# Editing a minibinder against a Streptomyces UTRA domain

The target is a UTRA domain-containing protein from Streptomyces.

Target sequence: AGRVPHQEIRVQMVRLAAEEAEHLGVPANDPATQRHCLRSVDGTPLSTQSTLYPEWLVDAHPRLRDPDDIPEGTTRYLADRGVHQIGTRDRLRARMPTPEETQLLQLGAGGVAVLHWVRIGYSDTRPVRCTDTVLRGDLNELNFDLGDLSALGDKEHLS

Starting binder sequence: SEERVTVDVDLVVRPYDTGEVHRVHVRVVVPADASLSDVARVVADMISEQVGADVLDIEATVDR

Co-folded model of the target and the binder:
Amino acid sequence: AGRVPHQEIRVQMVRLAAEEAEHLGVPANDPATQRHCLRSVDGTPLSTQSTLYPEWLVDAHPRLRDPDDIPEGTTRYLADRGVHQIGTRDRLRARMPTPEETQLLQLGAGGVAVLHWVRIGYSDTRPVRCTDTVLRGDLNELNFDLGDLSALGDKEHLS
Amino acid sequence: SEERVTVDVDLVVRPYDTGEVHRVHVRVVVPADASLSDVARVVADMISEQVGADVLDIEATVDR
């Protein structure tokens, strides 16, 4: 098989639209840093993931502007520097893709829906990131276990 | 059309905000000749960045 990158990262400064600014608790049209990633397996795109960081945070942690990989991940990087995310707000919806998403995710003309997952991460009293993930709805299924289920599994194995 | 398979990716993660260990199971449809390690990496990177978590364990298996 040919060499196909499993992720493609782009970092740029953007001006926030009104909704984006509201998510980050800053004025509309404020600057922010966008870290965008297209993830693929063997040439099949699965998802895009784009995180917006407010400029006040990026000014304090300028590595966020660096397009090189942050191997420990951005959340660990920030936590190690005293920016602890203590809560989140999530929105997950199914919708039809935008034209840009159709092209990036190779959806063709076939009416494939996407799963659109937005998470706002909060440090103490203010937002520190908004992560916007778009998943091909035909190629991804997400399952989460909530609460501690280990006792159920352990007891079932012993029975 | 190109042959595809479903891969089950089981993750054990520890979000930095809570410190509580969670299980996440992701099913993805990929080309049949895809490397399972590549699938695991792509899924783990997406989940860890979205959730803000360490990935403590990952297993990827083909579901035919």

Every structure here, and every gain, loss or tie in binding, is computed rather than measured.

## 1. Val39 to Phe and Gln50 to Val

How does editing the binder's Val39 to Phe and Gln50 to Val affect binding? Predicted binding suffers badly.

Both sit on the binder's helix. Val39 rests against target Val41, while Gln50 hydrogen-bonds with target Gln49, Trp117, Arg129 and Thr133. The candidate cannot be placed reliably on the target. Losing that polar network may be responsible, as may phenylalanine's bulk. The starting design remains the baseline.

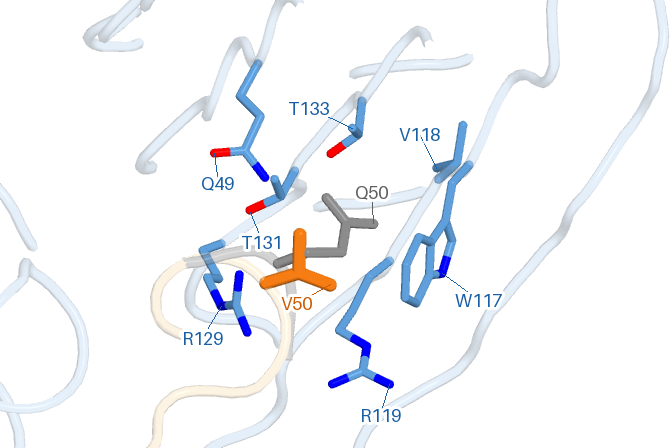
Gln50 to Val, with the old side chain gray, the new one orange, and target residues including Gln49, Trp117 and Thr133 blue. The close-ups each come from a single predicted structure, whose polar contacts are dashed; the text goes by what most predictions agree on, which may be fewer bonds.

## 2. His25 to Leu and Val39 to Leu

Is a candidate with His25 to Leu and Val39 to Leu an improvement or a regression? Neither; it is predicted to perform on par.

On the binder's second strand, Leu25 keeps histidine's backbone hydrogen bonds to target Asn143, which need no particular side chain. Leu39 meets target Val41 as valine does. The baseline stays.

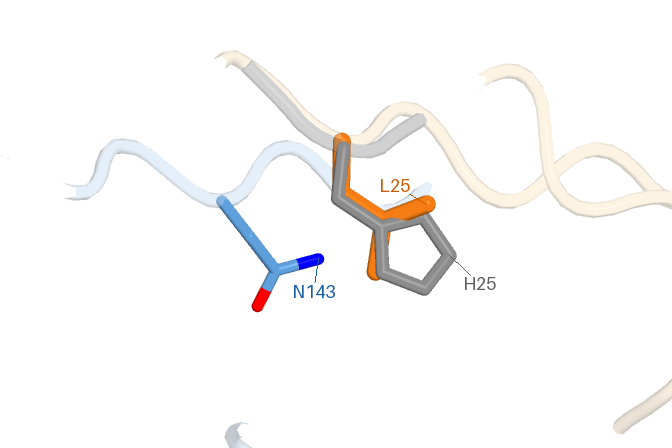
His25 to Leu beside target Asn143.

## 3. Asp33 to Pro and Met46 to Ser

Would Asp33 to Pro and Met46 to Ser help or hurt the interaction? They are predicted to hurt.

The loop proline removes a negative charge near target Asp42, seemingly a relief. On the helix, however, Ser46 keeps a backbone bond to target Gln49 but loses methionine's packing against target Arg39, Thr133 and Leu135. That lost packing is the likelier cause, though the edits are not tested separately. Both are dropped.

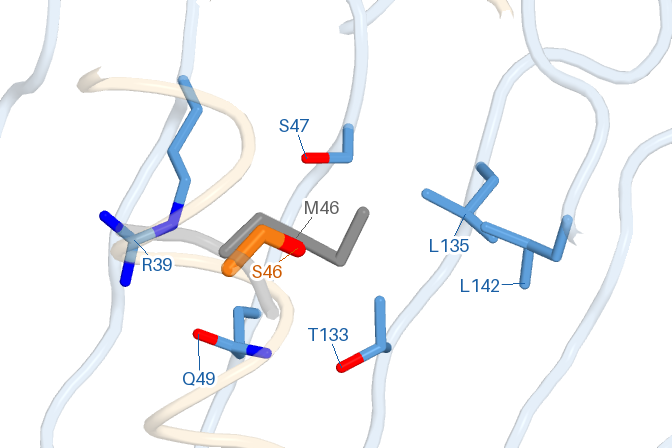
Met46 to Ser near target Arg39, Gln49, Thr133 and Leu135.

## 4. Val43 to Gln

Does Val43 to Gln make a stronger binder than the baseline? Yes, it is predicted to be stronger.

On the helix, Val43 has no consistent contact with the target. Glutamine is longer and ends in an amide, which reaches target Asn140 with a hydrogen bond. That probably explains the gain, although other contacts shift too, including a new bond between binder Asp38 and target His6. Gln43 joins the baseline.

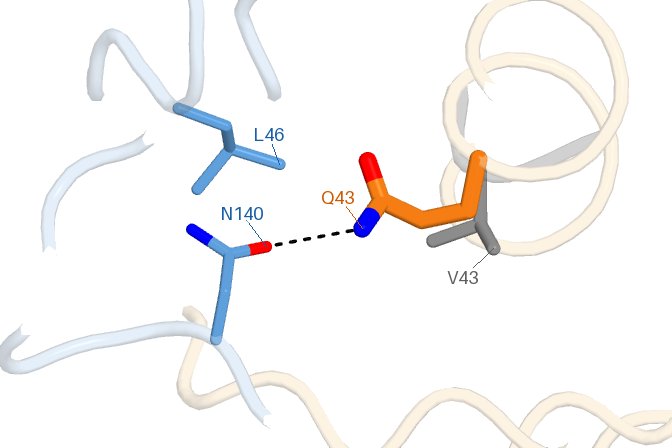
Val43 to Gln with target Leu46 and Asn140.

## 5. Ile47 to Trp and Val51 to Glu

What happens when the binder carries Ile47 to Trp and Val51 to Glu? Binding is expected to deteriorate.

Locally, both helix edits look attractive. Trp47 presses against target Trp117 and Leu142, which isoleucine only grazes, and Glu51 replaces a backbone bond to target Arg119 with a salt bridge. But binder Arg23 loses its backbone pairing with target Asp145, suggesting that the added bulk or charge disturbs the wider fit. Neither edit is kept.

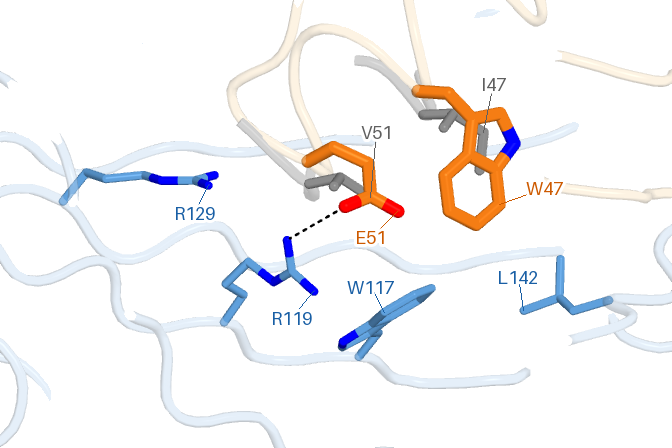
Ile47 to Trp and Val51 to Glu among target Trp117, Arg119, Arg129 and Leu142.

## 6. Arg27 to Trp

What effect does Arg27 to Trp have on binding? An unfavourable one, according to the prediction.

Both residues pair through the second strand's backbone with target Glu141 and lie against it. Only arginine adds a salt bridge. Losing that charge match probably accounts for the decline, and the baseline keeps Arg27.

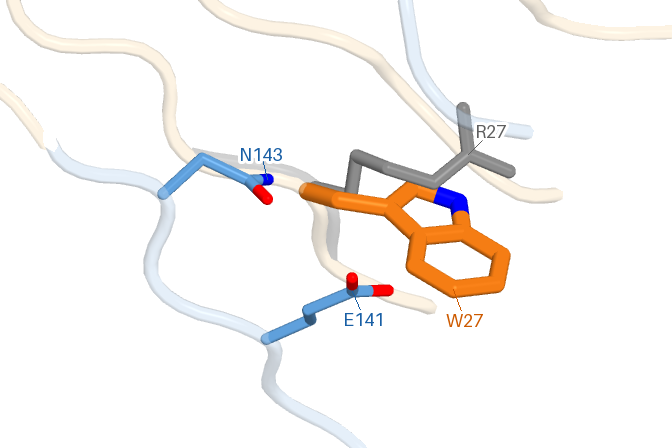
Arg27 to Trp alongside target Glu141 and Asn143.

## 7. Asp38 to His and Gln50 to His

Do Asp38 to His and Gln50 to His improve on the baseline or fall behind it? They improve predicted binding.

On the helix, His38 trades aspartate's contacts with target His6 for packing against target Val41. His50 preserves hydrogen bonding with target Trp117, Arg129 and Thr133, and extends its packing to target Val118 and Arg119. A flat ring with polar nitrogens may suit a site that offers both kinds of contact. The credit cannot be divided, and both edits carry forward.

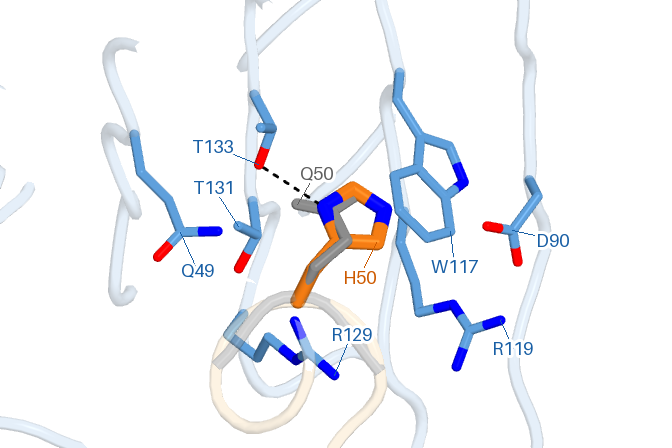
Gln50 to His amid target Trp117, Arg119, Arg129 and Thr133.

## 8. Val30 to Tyr and His38 to Gln

Would Val30 to Tyr and His38 to Gln help or hurt? They hurt modelled binding severely.

On the second strand, Tyr30 keeps valine's partners, target Val41 and Leu46. Gln38 leaves target Val41 for Val4 and Pro5, and binder Pro31 loses touch with target Thr44. The larger tyrosine might crowd this corner, but the contacts do not clearly explain so large a drop. The baseline stands.

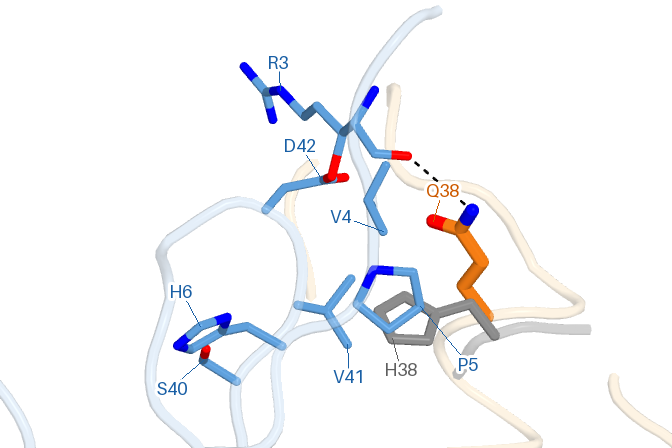
His38 to Gln near target Val4, Pro5, His6 and Val41.

## 9. Val24 to Asn and Glu49 to Ser

Is the binder stronger with Val24 to Asn and Glu49 to Ser? No, it is computed to be about equivalent.

Asn24 gives up the strand valine's contact with target Phe144. On the helix, Ser49 loses glutamate's hydrogen bonds to target Thr74 and only skims the surface. Those interactions appear dispensable in this setting, but neither edit is adopted.

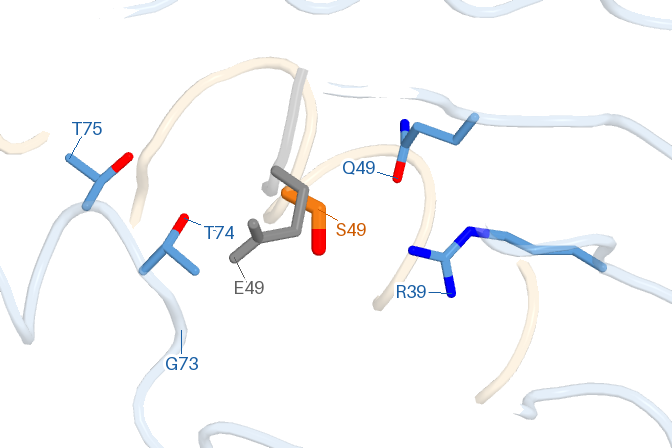
Glu49 to Ser with target Arg39, Gln49 and Thr74.

## 10. Val42 to Trp and Glu49 to Ile

What becomes of binding with Val42 to Trp and Glu49 to Ile? It is predicted to deteriorate sharply.

In the baseline helix, Val42 touches target Val41 and Glu49 bonds to target Thr74. The candidate has no dependable bound arrangement to inspect. Since serine is tolerated at position 49, losing glutamate seems an insufficient explanation. An oversized tryptophan or a poorly fitting branched isoleucine is more plausible. Both are discarded.

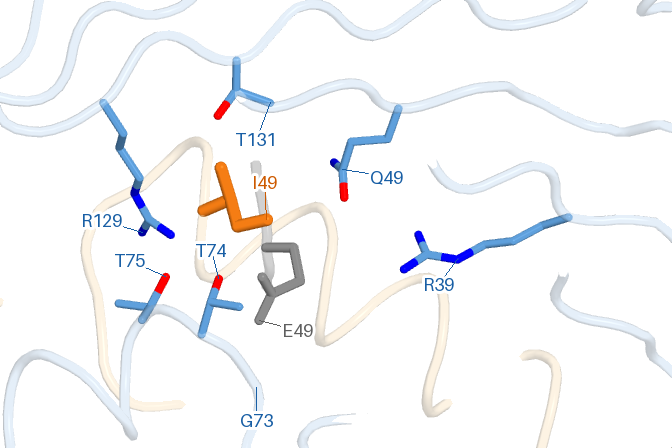
Glu49 to Ile near target Gln49, Thr74 and Arg129.

## 11. Glu2 to Val and Val24 to Thr

How do Glu2 to Val and Val24 to Thr affect binding? Predicted binding is essentially unaltered.

Binder position 2 lies in a loop with no lasting target contact either way. Thr24 exchanges packing against target Phe144 for a hydrogen bond to the backbone of target Asn143. Binder Arg23 also loses its pairing with target Asp145, so that loss is not always costly. The baseline is unchanged.

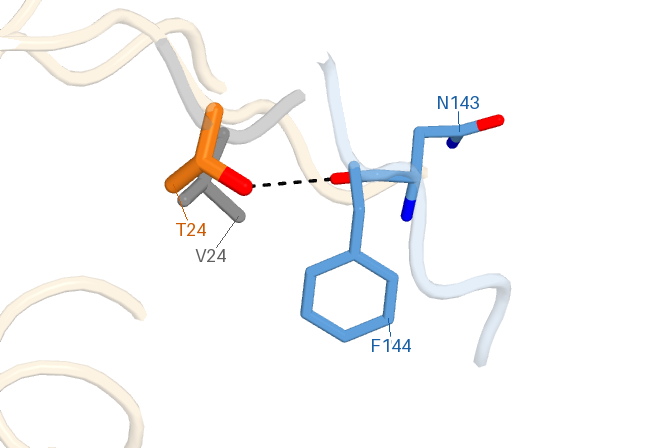
Val24 to Thr beside target Asn143 and Phe144.

## 12. Asp17 to Met and Val51 to Met

Are Asp17 to Met and Val51 to Met a step forward or back? A step forward in predicted binding.

In its loop, Asp17 touches target Ile86, whereas Met17 stretches along target Ile86, Gly87 and Thr88. On the helix, Met51 retains the backbone bond to target Arg119 and adds packing against target Trp117 and Phe144. Binder Tyr16 also gains a hydrogen bond to target His84. Flexible, nonpolar methionines probably mould well to these surfaces, though either edit could dominate. Both enter the baseline.

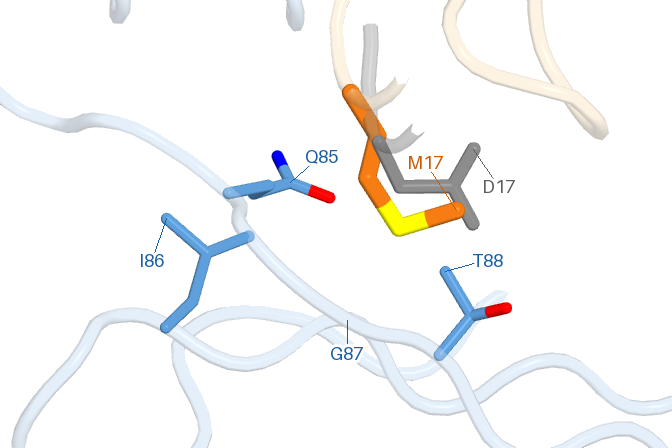
Asp17 to Met along target Gln85, Ile86, Gly87 and Thr88.

## 13. His25 to Asn and Val29 to Ile

Would His25 to Asn and Val29 to Ile help or hurt? Neither, really, in the prediction.

Both strand positions keep their backbone pairing, with target Asn143 and Leu139 respectively. Asn25 adds side-chain hydrogen bonds to target Asn143 and His157, but these may merely replace bonds to water. The edits are set aside.

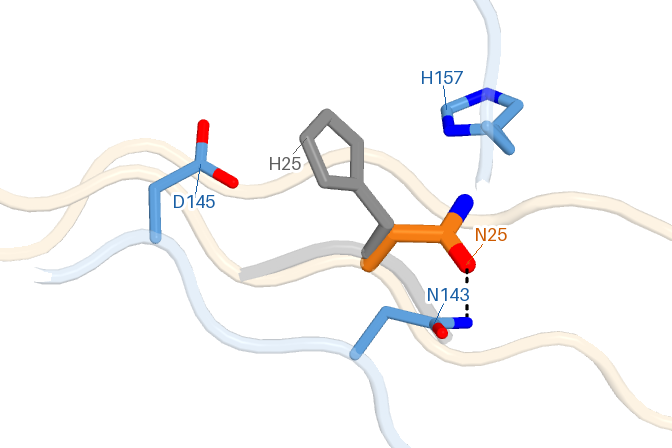
His25 to Asn with target Asn143, Asp145 and His157.

## 14. Arg41 to Thr

Does Arg41 to Thr strengthen the binder? No, computed binding is about the same.

Arg41 reaches from the helix to target Val4, while the shorter threonine finds no regular partner. Nothing else changes at the interface, suggesting that this contact contributes little. The baseline retains arginine.

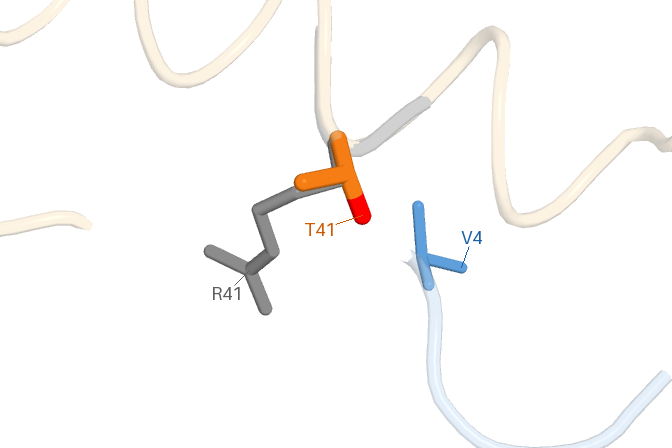
Arg41 to Thr near target Val4.

## 15. Tyr16 to Gln and His22 to Asp

What happens with Tyr16 to Gln and His22 to Asp? Binding is expected to stay level.

In the loop, Gln16 gives up tyrosine's contacts with target Arg76, Ala79 and His84, but bonds to the backbone of target Gln85. On the strand, where His22 only brushes the target, Asp22 meets target Leu146 and bonds to the backbone of target Gly147. Gains and losses may cancel, and neither edit carries forward.

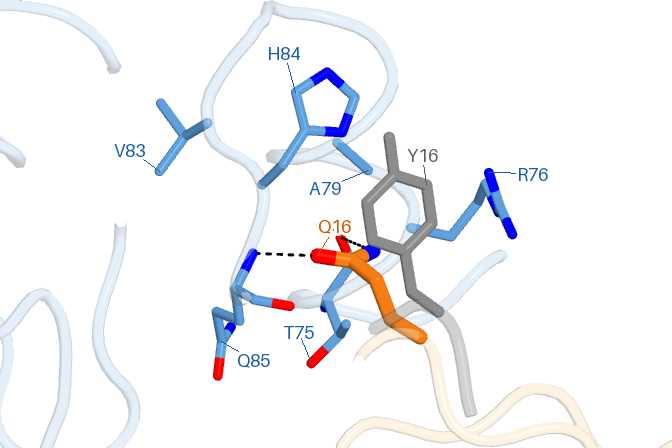
Tyr16 to Gln among target Thr75, Arg76, His84 and Gln85.

## 16. Met17 to Thr and Val26 to Lys

What is the effect of Met17 to Thr and Val26 to Lys? Modelled binding suffers.

Thr17 gains target Gln85 but no longer reaches target Thr88, and binder Tyr16 loses target His84. On the strand, Lys26 still touches target Leu142 and adds a hydrogen bond to target Asn140. Placing a charge beside that leucine could cost more than the bond repays, and the altered loop contacts may also matter. The baseline holds.

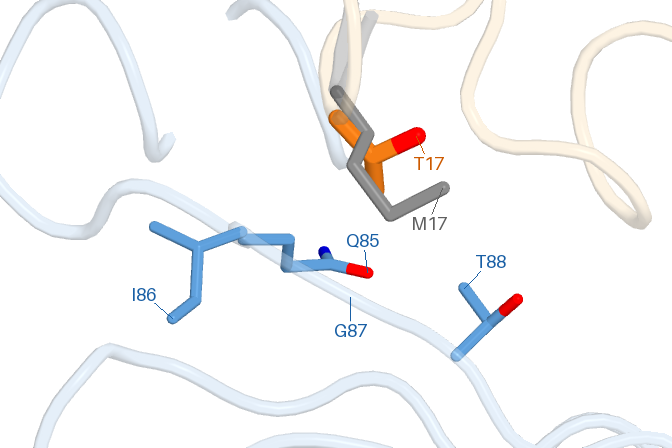
Met17 to Thr beside target Gln85, Ile86, Gly87 and Thr88.

## 17. Val29 to Glu and Gly52 to Ser

Is a candidate with Val29 to Glu and Gly52 to Ser an improvement or a regression? A predicted regression.

Glu29 keeps valine's backbone pairing and packing with target Leu139. Just past the helix, Ser52 turns glycine's glancing contacts into hydrogen bonds with target Thr75, Gln85 and Arg129, while binder Tyr16 again loses target His84. A charge beside leucine or the loss of glycine's flexibility may outweigh the new bonds. Neither edit is kept.

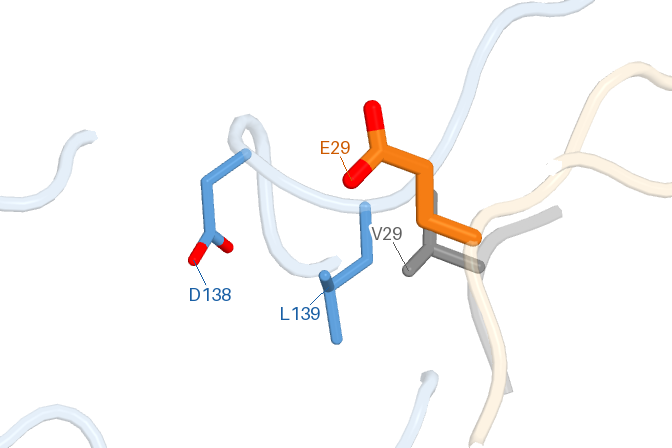
Val29 to Glu next to target Asp138 and Leu139.

## What this target wants from a binder

The best design comes from candidate 12 and carries Asp17 to Met, Asp38 to His, Val43 to Gln, Gln50 to His and Val51 to Met. It is predicted to bind far better than the start, with a confidently modelled interface.

Final binder sequence: SEERVTVDVDLVVRPYMTGEVHRVHVRVVVPADASLSHVARVQADMISEHMGADVLDIEATVDR

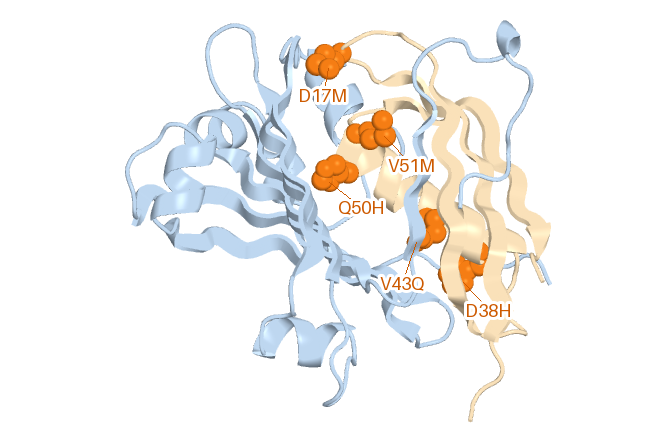
The final complex, with the target pale blue, the binder pale orange and side chains that differ from the start as orange spheres.

The predictions favor a binder strand whose positions 23, 25, 27 and 29 pair through the backbone with target Asp145, Asn143, Glu141 and Leu139. Binder positions 24 and 25 accept several side chains, while 27 prefers a positive charge opposite target Glu141. Positions 26 and 29 seem best left nonpolar beside the target's leucines.

On the binder's helix, they favor Gln43 reaching target Asn140, the only gain traced to a single edit. Paired edits point to His38, a long nonpolar residue at 46, a ring that both packs and hydrogen-bonds at 50, and methionine at 51 against target Trp117 and Phe144. In the loop, they point to Met17 along target Ile86 to Thr88.

The predictions also suggest avoiding large aromatics at binder positions 30, 39, 42 and 47, and charges at 26, 29 and 51, although each is tested only alongside another edit. An added hydrogen bond or salt bridge does not guarantee better predicted binding, so judge it together with what changes across the rest of the interface.